Designing a small binder for a PKD domain protein

A tryptophan in a loop is the most distinctive residue of this site on the PKD domain-containing protein from Methanosarcina barkeri. Nearby runs a strand bearing a tyrosine and two leucines. Every structure and binding effect described here is computed from models, not measured.

Target sequence: MDADGKNKVQLTTDSARDSFPVWSTDGKKIAFYSERGGDRGIYTLTLENGNKPVADFSASPTSENMPLKVKFTDKSSNVPISWKWSFGNGKTSTLKSPAYTYSKAGKYTVSLTVKNAKGSSTKTISGYVTVSKK

Starting binder, 64 residues: SEELYIVKVEYAGKDMSKKEFKEFKKRMIRRAKEIIYHYSGYPAEFLGAQDEPDRITLVFLVKQ

Structure prediction before any mutation:
């Protein structure tokens, strides 16, 4: 890399060369080389404007005898920064992916509300968890 | 006014230890802040990340 600016392709001339991105022609993608942290290669960063999150989740198991411990997994898109779970029996959680134990038989409606700075989204699955009597 | 920026970091399935990934993530956050500053003209506040096997999605807030 010439220090005299002979080569206008912005190149990557110092120890921070893993640090000087090259923009794509549309201005939305930036490529750079990284050699720190024990992994080397070319990495692509894509810059986007953010949108409000879209809530999504899964759970396992969803149907067994009481007591039933369920692991809930956040699958929301557009990168939430907060979570609020409703387990269908008045109990809630603010963990991203909580585990919760149902002590009583019933069919429980589960909801997840997620938020970021652009807004919030809620997904509700009616009767999602079925807890049977022993 | 506030603008939300997303930076998606694609790293092609590189294998990293937990420690290496933690340091890599710090570098990507710092890099993303620099890029957002050059793009927007304003400093960015890191809000959080979503880690996936082949990608990190970083979220930033810019106040103008």
């Amino acid at each position: 890399m010439d220090a005299d600016g002979k080569n206008k392709v912005q190149l990557t001339t110092d120890s921070a060369r893993d640090s000087f991105p090259v923009w794509s022609t549309d201005g939305k993608k930036i490529a750079f080389y990284s050699e720190r942290g024990g992994d080397r290669g070319i990495y692509t960063l894509t810059l986007e404007n953010g949108n409000k999150p879209v809530a999504d989740f899964s759970a396992s198991p969803t149907s067994e005898n009481m007591p039933l411990k369920v692991k809930f997994t956040d699958k929301s898109s557009n990168v939430p920064i907060s979570w609020k779970w409703s387990f269908g029996n008045g109990k809630t959680s603010t963990l991203k992916s909580p585990a919760y134990t149902y002590s009583k038989a019933g069919k429980y409606t589960v909801s997840l509300t997620v938020k970021n700075a652009k807004g919030s989204s809620t997904k509700t699955i009616s009767g999602y968890v079925t807890v049977s009597k022993k | 006014s506030e603008e939300l920026y997303i930076v998606k970091v694609e790293y092609a399935g590189k294998d990293m230890s937990k420690k290496e990934f933690k340091e890599f993530k710090k570098r990507m956050i710092r890099r993303a802040k620099e890029i957002i500053y050059h793009y927007s003209g304003y400093p960015a506040e890191f809000l959080g990340a979503q880690d996936e096997p082949d990608r990190i999605t970083l979220v930033f807030l810019v106040k103008q």

The binder's first strand pairs backbone to backbone with the target from Thr44 to Gly50. Its helix lies against the target's Trp23, Tyr43, Leu45 and Leu47, while its other strands reach the target's Val79 and Ile81. Each candidate adds mutations to the incumbent, the best binder so far, and is compared with it.

Does K8D+V9I+R27K damage binding to the target?

Result: It does; predicted binding suffers. The binder's Lys8 had formed a salt bridge with the target's Glu48, Val9 had rested on the target's Leu45, and Arg27 on its Arg36. The candidate has no reliable modelled pose. Aspartate facing Glu48 could turn attraction into repulsion, but no single mutation can be blamed.

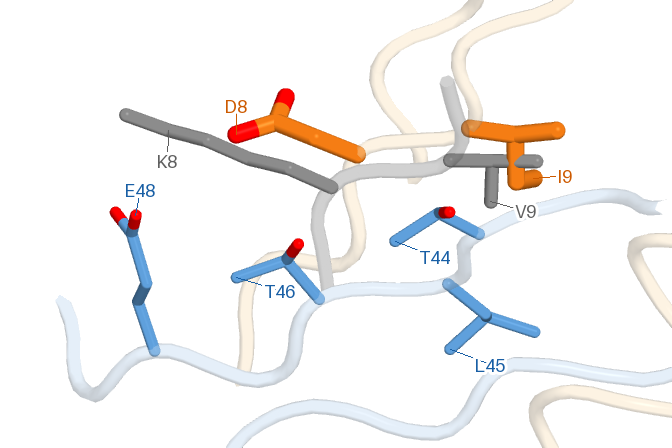
K8D and V9I near the target's Leu45, Thr46 and Glu48, with old side chains gray, new ones orange and target residues blue. Throughout, dashed lines are the polar contacts of just the one model drawn; only those that persist from model to model count as bonds in the text.

Judge D15S+R27H+A49G: does binding drop?

Result: No, it is predicted to hold steady. The binder's His27 keeps arginine's contact with the target's Arg36, touches its Ser15 and hydrogen-bonds to its Asp18. The binder's Ser15 only grazes the target, and position 49 remains out of contact. The new contacts bring no net gain, so the starting design stays.

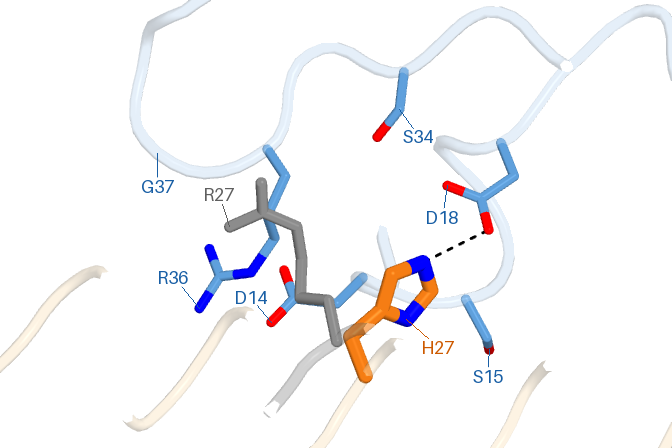
R27H beside the target's Ser15, Asp18 and Arg36.

Does I35L make this a weaker binder?

Result: No, a stronger one in the prediction. This helix position keeps its contacts with the target's Trp23 and Leu45 and exchanges the target's Ile30 for Leu47. Leucine branches farther from the backbone than isoleucine, which generally suits a helix and may fit this hydrophobic patch better. I35L is carried forward.

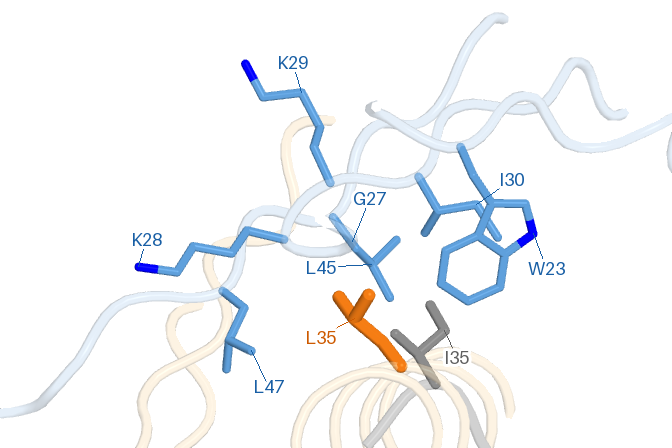
I35L among the target's Trp23, Ile30, Leu45 and Leu47.

Evaluate V59A: better binder, worse binder, or equivalent?

Result: A better binder is predicted. On the binder's third strand, alanine touches the target's Val79 just as valine did. The binder's Gln50 now also meets Val79 and hydrogen-bonds to its backbone, suggesting that the smaller side chain lets this target loop settle closer. V59A joins the incumbent.

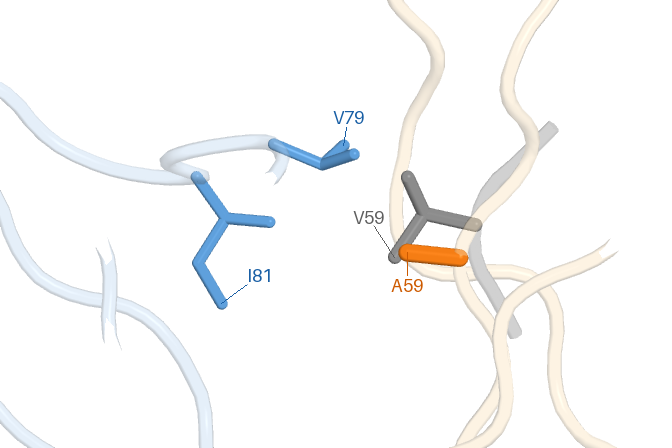
V59A near the target's Val79 and Ile81.

Does L35S harm binding?

Result: It does; modelled binding weakens. The binder's leucine had reached the target's Trp23, Leu45 and Leu47, whereas serine only brushes Leu45. A short, polar side chain probably leaves this greasy patch poorly covered. Leu35 stays.

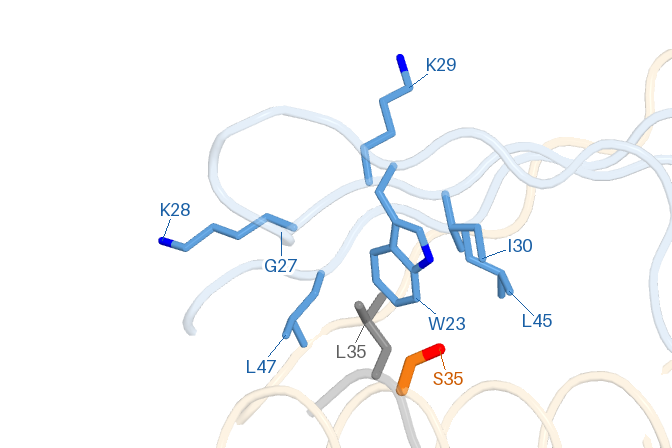
L35S facing the target's Trp23, Leu45 and Leu47.

Judge E20N: does binding fall?

Result: No, the prediction holds level. The binder's Glu20, on the helix, barely reached the target's Gly38, and asparagine makes no lasting contact. So peripheral a charge apparently matters little, and the incumbent stands.

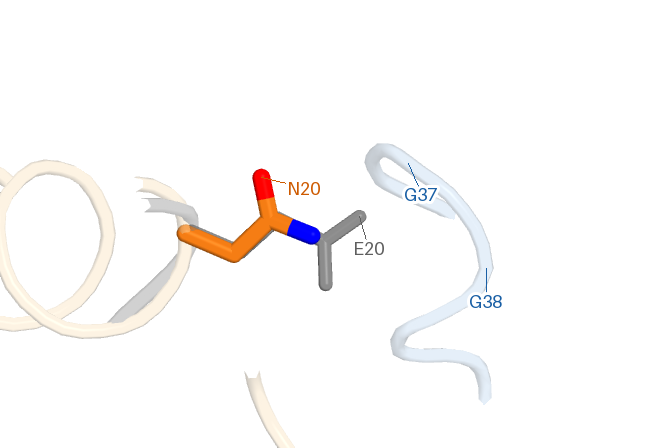
E20N near the target's Gly37 and Gly38.

Does Y5S+E34H+A49W weaken the binder?

Result: No, predicted binding is about unchanged. The binder's Tyr5 had lain against the target's Leu47 and Asn49, while serine only skims that strand. The binder's His34 gains a contact with the target's Trp23, and Trp49, despite its bulk, grazes the target's Val79 much as alanine did. Losses and gains may cancel; none of these mutations is kept.

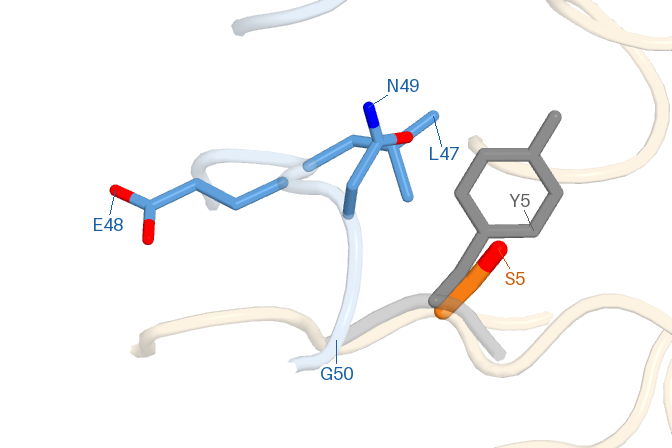
Y5S alongside the target's Leu47, Glu48 and Asn49.

Evaluate A59K: better, worse, or equivalent?

Result: A far worse binder is predicted. The binder's alanine had sat against the target's Val79, and with lysine no dependable pose emerges. Since alanine also beat valine, the likely lesson is that this spot has little room, least of all for a long, charged side chain. Ala59 stays.

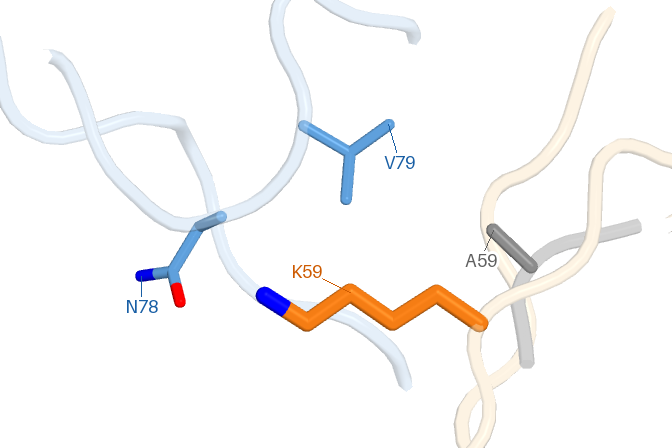
A59K next to the target's Asn78 and Val79.

Does V9L damage binding?

Result: It doesn't; computed binding is stable. Leucine keeps valine's contact with the target's Leu45 and extends to its Tyr43, but the binder's neighbouring Glu10 loses its backbone hydrogen bond to the target's Thr44. Extra packing may be paid for in strand pairing. Val9 remains.

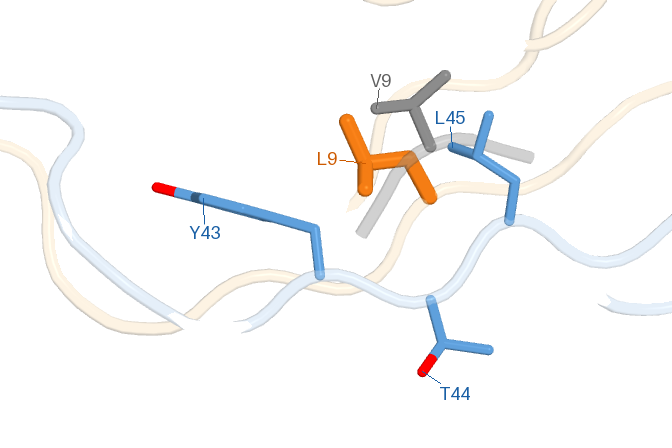
V9L against the target's Tyr43, Thr44 and Leu45.

Judge Y39G: does binding drop?

Result: Yes, it is predicted to drop. The binder's Tyr39 had covered the target's Lys28 and Leu47, and glycine touches neither. An aromatic ring can shield both a leucine and the carbon stem of a lysine; glycine offers no such surface and may also loosen the helix. Tyr39 is retained.

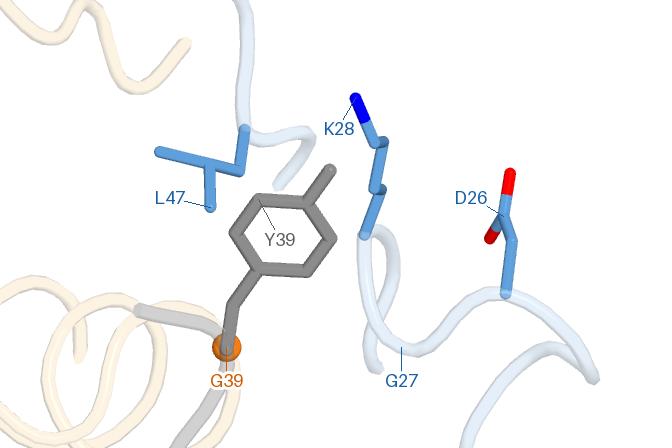
Y39G near the target's Lys28 and Leu47.

Does I6Y+K8Y+M28W make the binder weaker?

Result: Yes, far weaker in the prediction. The binder's Tyr6 reaches beyond isoleucine to hydrogen-bond with the target's Asn51, Asn78 and Asn116. Tyr8 replaces the salt bridge to the target's Glu48 with a hydrogen bond, and Trp28 spreads from the target's Phe32 onto Tyr43 and Leu45. However, the binder's Val7 and Leu35 both lose the target's Leu47. The large rings may push the partners out of fit despite the added contacts, though none is tested alone. All are discarded.

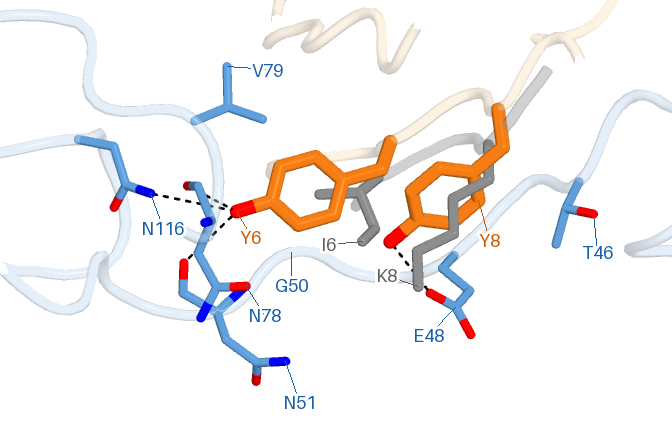
I6Y and K8Y near the target's Thr46, Glu48, Asn51, Asn78 and Asn116.

Evaluate Y5F+V9L+T57N: better, worse, or equivalent?

Result: Equivalent, as modelled. The binder's Phe5 preserves tyrosine's contacts with the target's Leu47 and Asn49, so the hydroxyl seems dispensable. Leu9 still rests on the target's Leu45, while Asn57 touches the target's Val79 more lightly than threonine did. The incumbent stands.

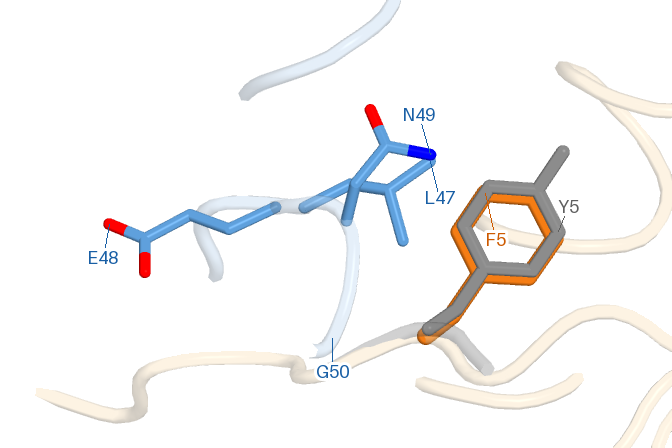
Y5F beside the target's Leu47 and Asn49.

Does R30L hurt binding?

Result: It doesn't; predicted binding is stable. In this comparison, neither arginine nor leucine at this helix position holds a steady contact with the target, which may be why removing the charge matters so little. Arg30 stays.

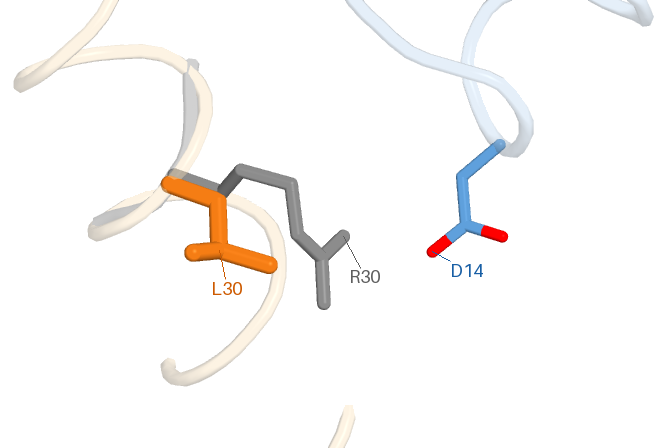
R30L in the vicinity of the target's Asp14.

Judge A49S: does binding decline?

Result: No, it is expected to hold steady. On the binder's second strand, alanine grazed the target's Val79, and serine does likewise while brushing its Lys96. Glycine and tryptophan also appeared here in neutral candidates, so the position seems permissive. Ala49 remains.

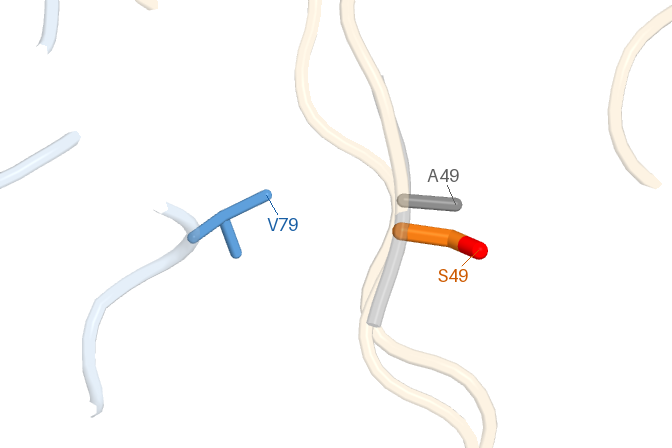
A49S near the target's Val79.

Does T57Q make this a weaker binder?

Result: No, a stronger one is predicted. Glutamine, like threonine, lies against the target's Val79, and the binder's Ile6 shifts its side-chain contact from the target's Glu48 to Val79. Glutamine's longer stem may help enclose that valine, but Ile6 shifted similarly in the neutral candidate containing T57N, so the contacts don't fully explain the gain. T57Q is carried forward.

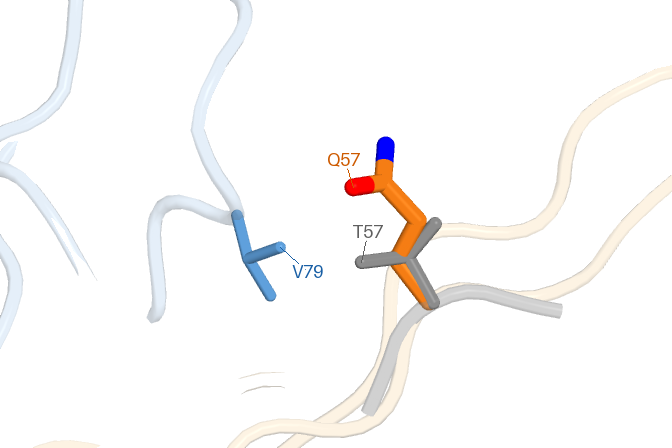
T57Q against the target's Val79.

Evaluate L4F+Y11R+A12D: better, worse, or equivalent?

Result: A better binder is predicted. The binder's Phe4 keeps leucine's backbone hydrogen bond to the target's Gly50 and its packing on Gly50, Ala117 and Lys118, and adds Asn116. Arg11 lies on the target's Tyr43 as tyrosine did, and Asp12 makes a faint new contact with the target's Ile42. The broader ring at position 4 and the pairing of a positive charge with an aromatic ring are both plausible contributors, but credit belongs to the group. All three are kept.

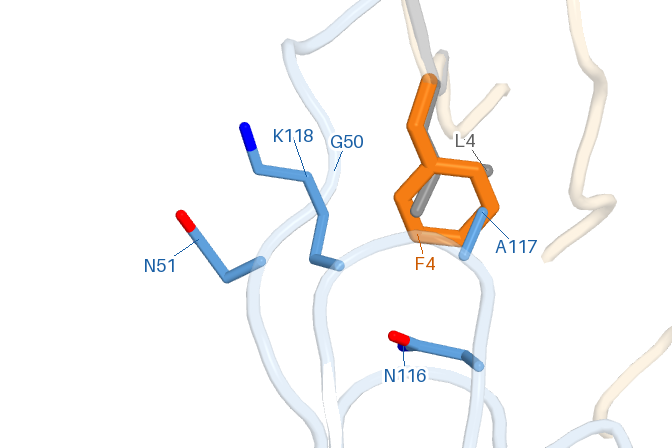
L4F among the target's Gly50, Asn116, Ala117 and Lys118.

The best design overall carries L4F+Y11R+A12D+I35L+T57Q+V59A. It is predicted to bind far better than the starting design, and its modelled interface is a confident one.

Final binder: SEEFYIVKVERDGKDMSKKEFKEFKKRMIRRAKELIYHYSGYPAEFLGAQDEPDRIQLAFLVKQ

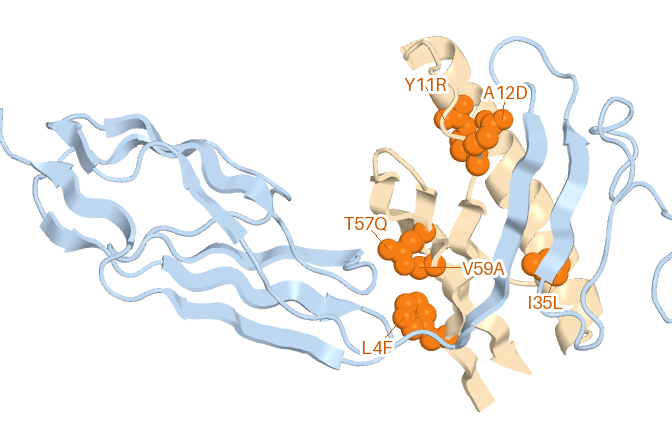
The final complex, with the target pale blue, the binder pale orange and side chains that differ from the start as orange spheres.

What does this target want from a binder? The predictions favor a strand whose positions 4, 6, 8 and 10 pair with the backbone of the target's Gly50, Glu48, Thr46 and Thr44. Along it, they favor phenylalanine at 4, as part of the group with Arg11 and Asp12, and valine or leucine at 9 over the target's Leu45. Keeping the binder's Lys8 opposite the target's Glu48 looks prudent: both candidates that replaced it fared worse, although each had other mutations.

On the binder's helix, the predictions favor leucine at 35 to span the target's Trp23, Leu45 and Leu47, and a large side chain such as tyrosine at 39 over the target's Lys28 and Leu47. Around the target's Val79, they favor small alanine at binder position 59 and glutamine at 57. Binder positions 20, 30 and 49 appear tolerant. The changes to avoid are serine at 35, glycine at 39, lysine at 59, and bulky aromatics introduced together at 6, 8 and 28.